Nanobody substitutions against an HNH endonuclease motif protein

The target is an HNH endonuclease signature motif containing protein from Escherichia coli, possibly a single domain of it: MKKRIREAFEYQNGQLIWKYRPASHFKSPHAWKSTNSRMAGKPAGKVKADGYVTICLDGKNQYVHRLVWEYHFGDIPAGMEIDHINHNRADNRIENLRLVTRAENAKNLAQRSPTKRNGGQLERIKKALAGTNHR

The starting nanobody, our first template, is numbered sequentially along its chain: QVQLQESGGGLVQPGGSLRLSCAASGSSFSIYSMGWYRQAPGKQRELVAAISSEGFIYYADSVKGRFTISRDNAKNTVYLQMNSLKPEDTAVYYCTALDEETDDNYWGQGTQVTVSS

Modelled complex:
Amino acid sequence: MKKRIREAFEYQNGQLIWKYRPASHFKSPHAWKSTNSRMAGKPAGKVKADGYVTICLDGKNQYVHRLVWEYHFGDIPAGMEIDHINHNRADNRIENLRLVTRAENAKNLAQRSPTKRNGGQLERIKKALAGTNHR
Amino acid sequence: QVQLQESGGGLVQPGGSLRLSCAASGSSFSIYSMGWYRQAPGKQRELVAAISSEGFIYYADSVKGRFTISRDNAKNTVYLQMNSLKPEDTAVYYCTALDEETDDNYWGQGTQVTVSS
């Protein structure tokens, strides 16, 4: 986890940079040298259409904000998600990341949506309840 | 391998202060990511503050501005200074250490903090 991530990457101001990875990360010496020749020293990850940055590590597509958290602090606690404080999904500086509950994260994603999945609908729901629809 | 011993808990009135200490026994303290979790009765365990081996710090929103985490690598000790304490801060506080080289995660026994008038 933290060890694996720190063996694969160097953290630099919200970016993960591919290291020259140890042979133990690969199934063969050929994969080891080939992958490192292509990737070592290069920024990892691609910005997706939804604004998140993702990479493939060990055959699994992973979010960079989760890897940055784990790089610094280890396992993400059960029931928690990583949220971007400034709501910029591509700003993965550790100081822009925080833990939130899954319920709180779902609320924050809804508030961040450009179309607000229910812009006027949320306001109408608040009125129908004869009070605030506060969390 | 690593043993964590918390101290500094106790009973305090609202608005008061406490300083928790966590002494680590063993080698290589400087490569540990240190943290403080808390668990109130009937609640899930919550990460309160953490400090990485490089000195990056995280605080839960509920304690930001009131709590300060720090580490002293020469004494193998992490601290949590808790100011402006509230009844909702009442919990057992656990020190944690993550060994960056082994991924081993260590927990202290916990120290009780009670904030009540």

All structures and outcomes here are computed predictions, and none has been confirmed by experiment.

What is the expected affinity change for the binder variant carrying S52E, F56L and D103W? Prediction: a large decrease. In the template, S52 rests on target H72, F56 on target Y11, H72 and I94, and D103 hydrogen-bonds to the backbone of target M1, K2 and K3. The variant cannot be placed reliably, and no single substitution can be blamed.

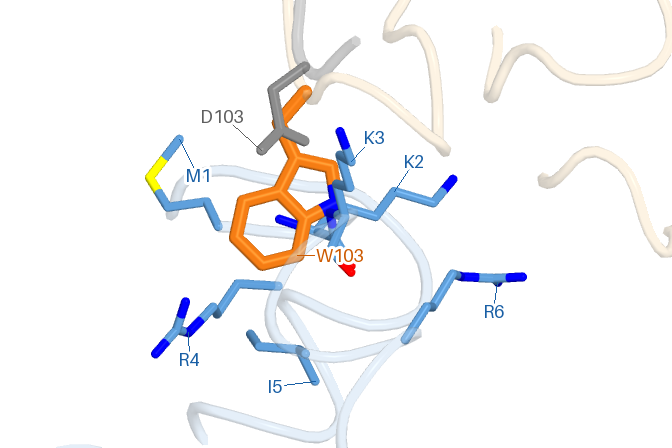
D103W overlaid on the template's pose, with the old side chain gray, the new one orange and target M1 through R6 blue. Here and below, any dashes link polar atoms that lie close in one sampled model; a bond that most other predictions lack is treated as absent in the text.

After E54S, does the binder bind the target more or less avidly? Prediction: far less avidly, it seems. E54 forms a salt bridge with target R6, and with serine no dependable complex emerges. A negative charge near that arginine probably helps position the nanobody.

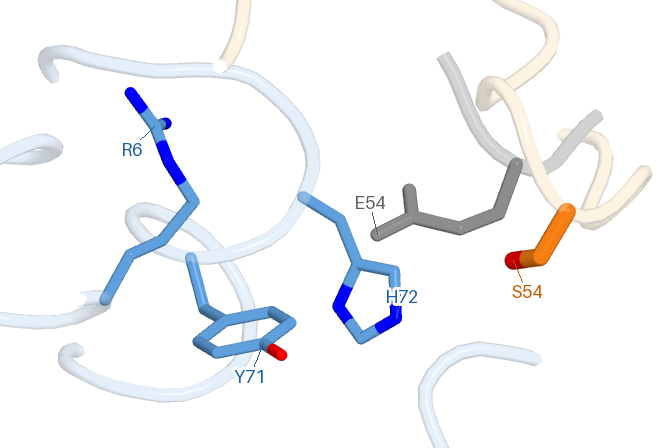
E54S beside target R6, Y71 and H72.

Does Y58F weaken or strengthen binding? Prediction: it weakens it greatly. Y58 lies against target W69, F73, R98 and L99 and hydrogen-bonds to the L99 backbone. Phenylalanine lacks only the hydroxyl, yet the pose becomes uncertain, suggesting that this hydrogen bond anchors the ring.

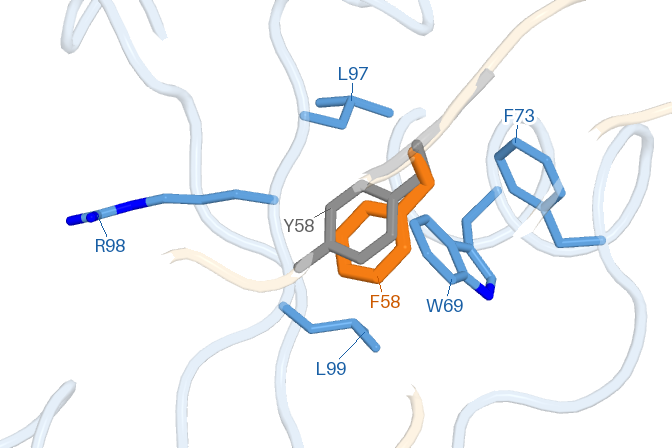
Y58F among target W69, F73, R98 and L99.

What verdict describes the binding consequence of S33Y, I51T and T102L together? Prediction: decline, and a steep one. S33 hydrogen-bonds to the backbone of target H72, while I51 and T102 only graze target F73 and K3, respectively. The variant has no trustworthy pose; position 33, with the clearest contact to lose, is the natural suspect.

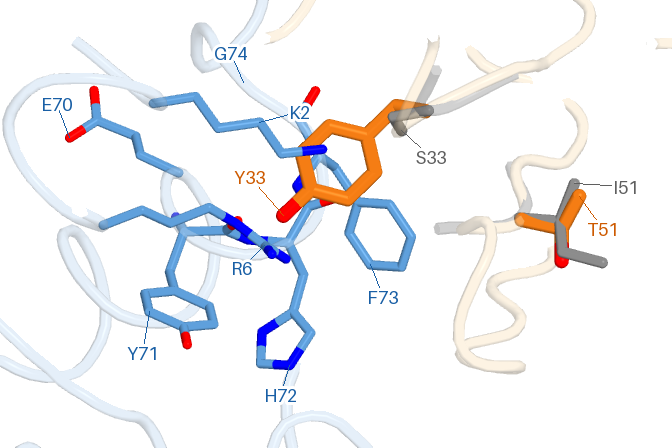
S33Y and I51T overlaid on the template's pose, near target H72 and F73.

Would you say S33Y alone makes a better or a worse binder? Prediction: a much worse binder. This substitution suffices to unsettle the complex. Serine's short side chain reaches the backbone of target H72, so there is probably little room for a tyrosine ring.

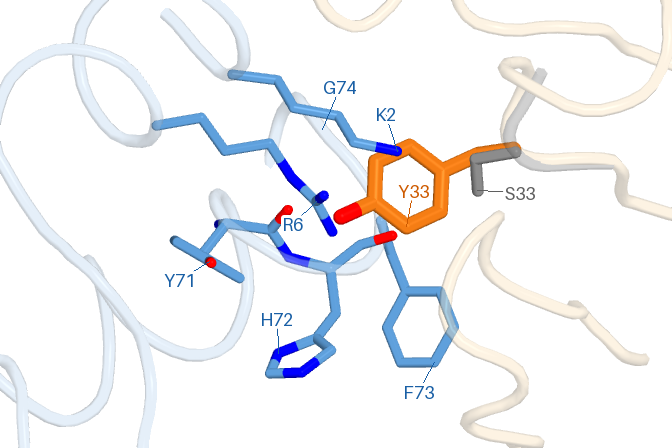
S33Y overlaid on the template's pose, near target Y71, H72 and F73.

What affinity change should we expect from S53Y? Prediction: a large decrease. S53 merely brushes target R6, and tyrosine finds no lasting partner on the target. These contacts do not explain so large a loss.

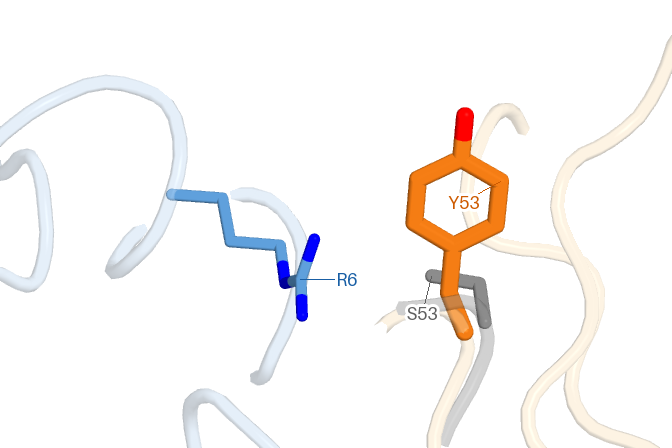
S53Y with target R6.

After F56G, Y58F and L98Y, is the target held more or less avidly? Prediction: much less avidly, it seems. Glycine removes the ring covering target Y11, H72 and I94, phenylalanine drops the hydroxyl that reaches target L99, and tyrosine enlarges a side chain resting on target K2. No reliable pose remains, as with Y58F alone, so we learn little about the other two.

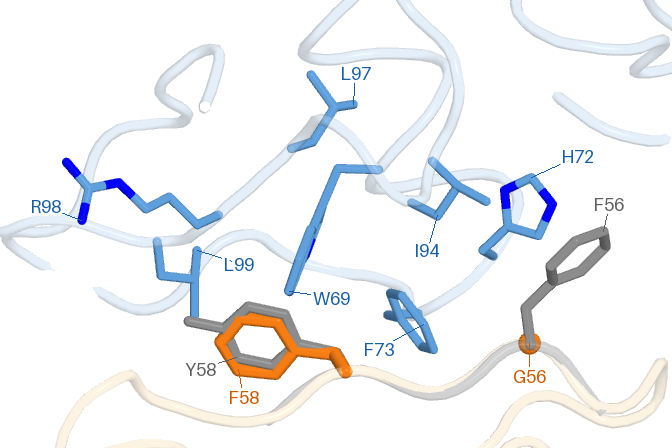
Y58F and F56G overlaid on the template's pose, near target W69, H72, I94 and L99.

Do I31T, E54D and N105R together weaken or strengthen binding? Prediction: they strengthen it, and this variant becomes the template. N105 has no steady contact, whereas the longer R105 hydrogen-bonds to the backbone of target F73. D54 keeps its negative charge but gives up the salt bridge to target R6, only skimming target Y71. Position 31 makes no stable contact either way. The new hydrogen bond may account for the gain, although no variant isolates it.

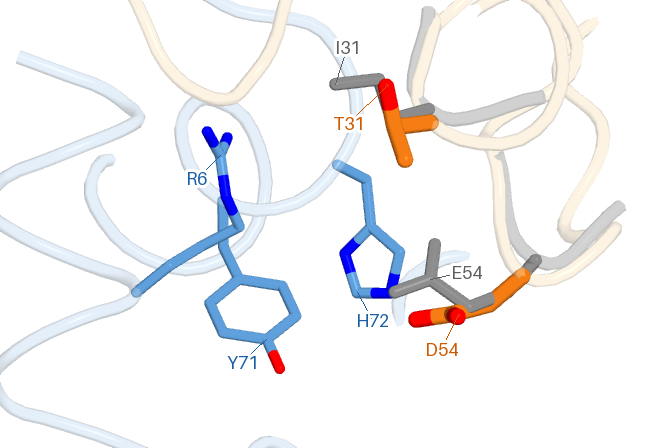
E54D and I31T with target R6, Y71 and H72.

What does D103R mean for binding? Prediction: improvement, so R103 joins the template. Aspartate hydrogen-bonds to the backbone of target M1 through K3. Arginine still lies along target K2 and K3, but instead hydrogen-bonds to the backbone of target E70 and forms a salt bridge with target D75. Its length and positive charge appear to suit this acidic patch. Meanwhile, binder L98 moves from target K2 to F73 and G74, and binder S52 and Y58 lose their packing against target H72 and L99, respectively.

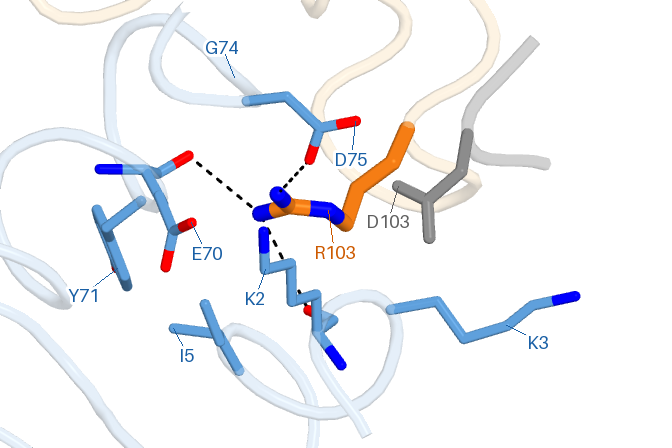
D103R among target K2, K3, E70 and D75.

Can you judge whether S52R, L98I and R103N make a better or a worse binder? Prediction: a far worse binder, with no dependable pose. Arginine may crowd target H72 and F73, which S52 lightly touches. Isoleucine reshapes the side chain lying on target F73 and G74, and asparagine cannot keep the salt bridge to target D75. Any of these could contribute.

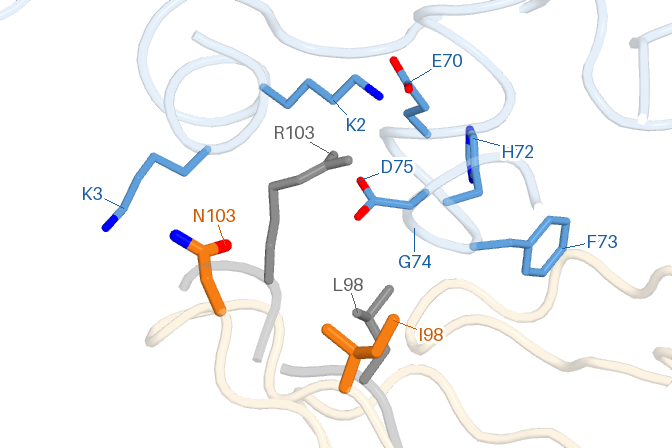
R103N and L98I overlaid on the template's pose, near target E70, F73 and D75.

How is affinity expected to change with F56S, L98P and R103V? Prediction: a sharp decrease. Serine removes the ring against target Y11, H72 and I94, proline may distort the binder's CDR3 loop beside target F73, and valine lacks the reach and charge to pair with target D75. The variant's placement is uncertain, and the effects cannot be separated.

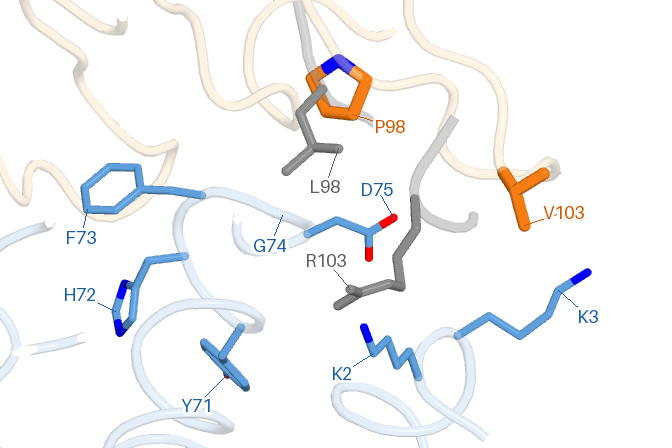
R103V and L98P overlaid on the template's pose, near target K3, F73 and D75.

After L98M, does the nanobody bind more or less avidly? Prediction: apparently neither, and the template keeps leucine. Both side chains rest on target F73 and G74, suggesting that a similarly sized hydrophobic residue serves equally well. Binder Y58 regains packing against target L99, while R103 loses its hydrogen bond to target E70.

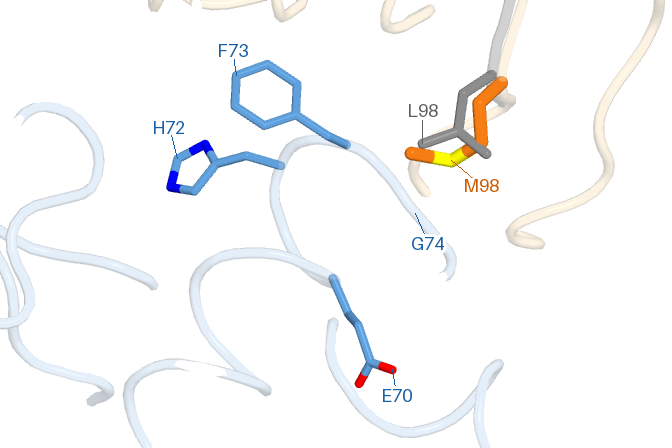
L98M beside target F73 and G74.

Does E100N weaken or strengthen binding? Prediction: it strengthens it, and N100 enters the template. Asparagine still leans on target R6 but surrenders glutamate's salt bridge, which binder D54 takes over. Perhaps one acidic partner is enough for R6. The gain comes even though binder R103 now sits close to that arginine's like charge.

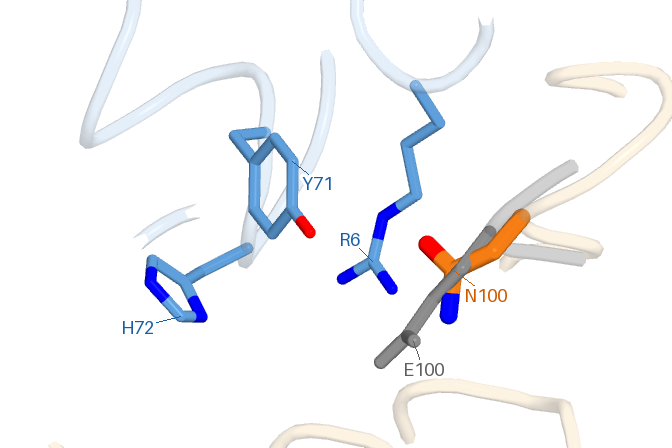
E100N beside target R6, Y71 and H72.

Which word sums up binding after I51D, D54F and Y58M? Prediction: decline, by a wide margin. The nanobody adopts a different pose. F54 lies on target L99 and V100 instead of pairing with target R6, M58 keeps target W69 and F73 but loses the backbone hydrogen bond, and D51 loses isoleucine's faint touch on F73. Removing two polar anchors plausibly lets the binder slip.

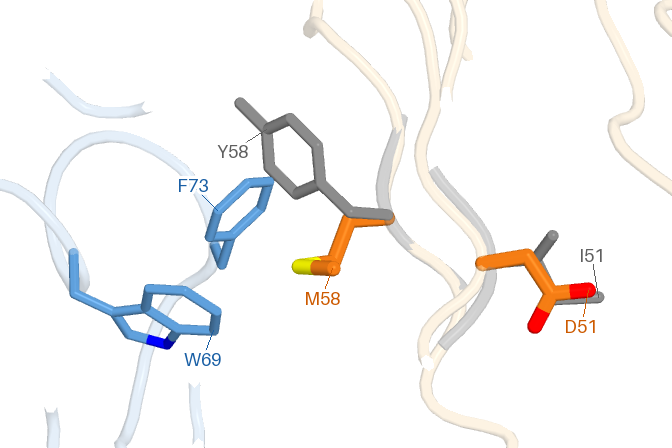
Y58M and I51D near target W69 and F73, with the template overlaid on the new pose.

Would you expect A50D, S52F and S53R to give a better or a worse binder? Prediction: a much worse binder, which cannot be placed with confidence. A50 and S52 both sit against target F73, and S53 grazes target R6. Burying a charge against the ring, crowding it with phenylalanine and bringing two arginines together are all possible costs.

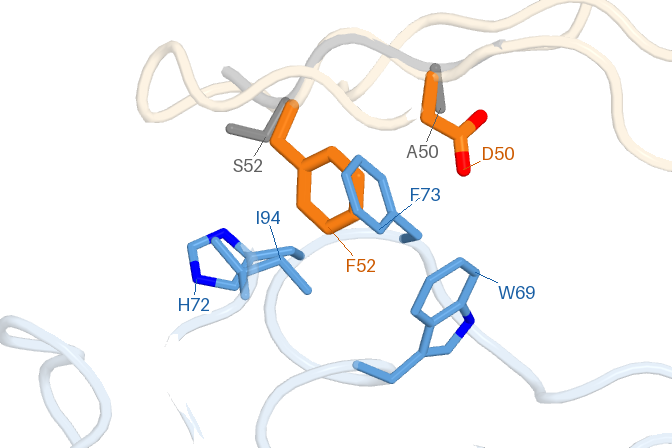
S52F and A50D overlaid on the template's pose, near target W69, H72 and F73.

What is the expected affinity change for N100H? Prediction: none to speak of, so N100 stays. Histidine keeps the packing against target R6, adds a hydrogen bond to it and touches target H72. Binder S53 also hydrogen-bonds to R6, and binder R103 is no longer close to that charge. The contacts look richer and do not explain the level outcome.

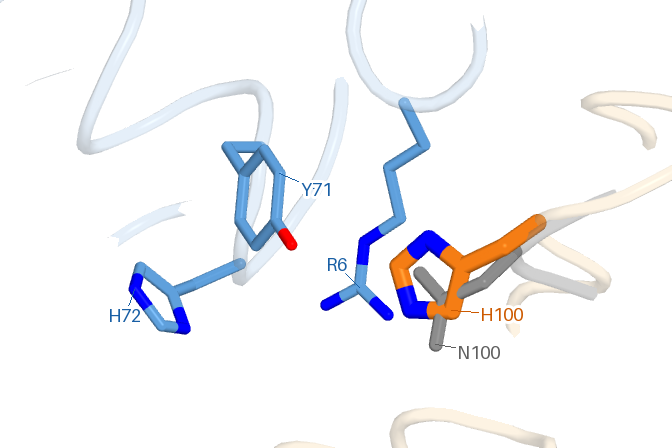
N100H beside target R6, Y71 and H72.

With A50Q, F56L and L98M, is binding more or less avid? Prediction: far less avid, it seems, and in a different pose. Position 50 moves from target F73 to L99, position 56 from the target's H72 patch to M80 and T101, and position 98 from target F73 and G74 to I85 and R98. Since L98M alone is tolerated in an earlier template, suspicion falls on the other two.

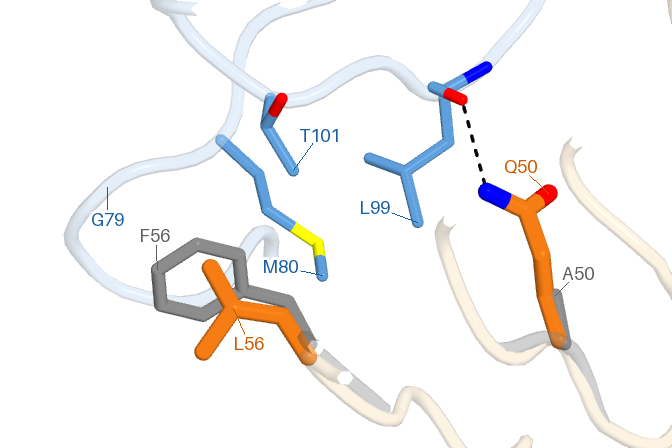
F56L and A50Q near target M80, L99 and T101, with the template overlaid on the new pose.

Does F56T weaken or strengthen binding? Prediction: it weakens it, and F56 stays. Phenylalanine spans target Y11, H72, I94 and E95, while threonine reaches only H72 and I94. Binder D54 also loses its salt bridge to target R6. The broad ring probably both covers this patch and steadies the binder's CDR2 loop.

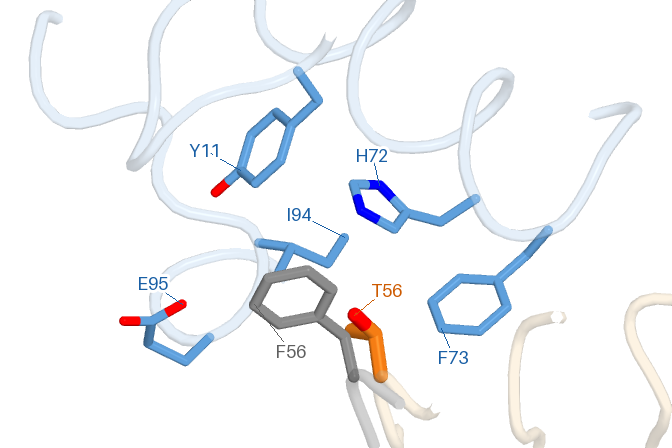
F56T among target Y11, H72, I94 and E95.

The best design overall carries I31T, E54D, E100N, D103R and N105R, has a confidently modelled interface, and is predicted to bind far better than the start: QVQLQESGGGLVQPGGSLRLSCAASGSSFSTYSMGWYRQAPGKQRELVAAISSDGFIYYADSVKGRFTISRDNAKNTVYLQMNSLKPEDTAVYYCTALDNETRDRYWGQGTQVTVSS

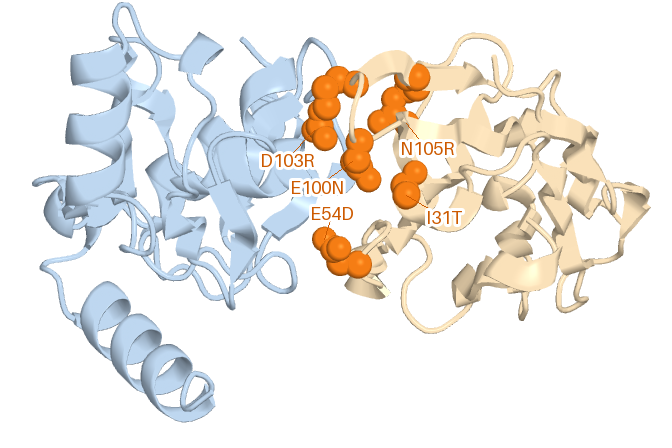
The final complex, with the target pale blue, the binder pale orange and the substituted side chains as orange spheres.

What, then, does this target want from a binder? The predictions favor an aromatic pair in CDR2: phenylalanine at 56 over target Y11, H72 and I94, and tyrosine at 58 against target W69 and F73, its hydroxyl reaching the L99 backbone. They favor small residues at 33, 50 and 52 around target H72 and F73, though only 33 is tested alone. Binder L47 against target W69 and L99, and binder D61 paired with target R98, contribute contacts but are never varied.

Near target R6, the predictions prefer an acid at 54 and neutral asparagine or histidine at 100. They accept leucine or methionine at 98, and favor arginine at 103, which in the final design reaches the backbone of target E70 and Y71, and possibly arginine at 105. The changes to avoid are tyrosine at 33 or 53 and the loss of the charge at 54, the ring at 56 or the hydroxyl at 58.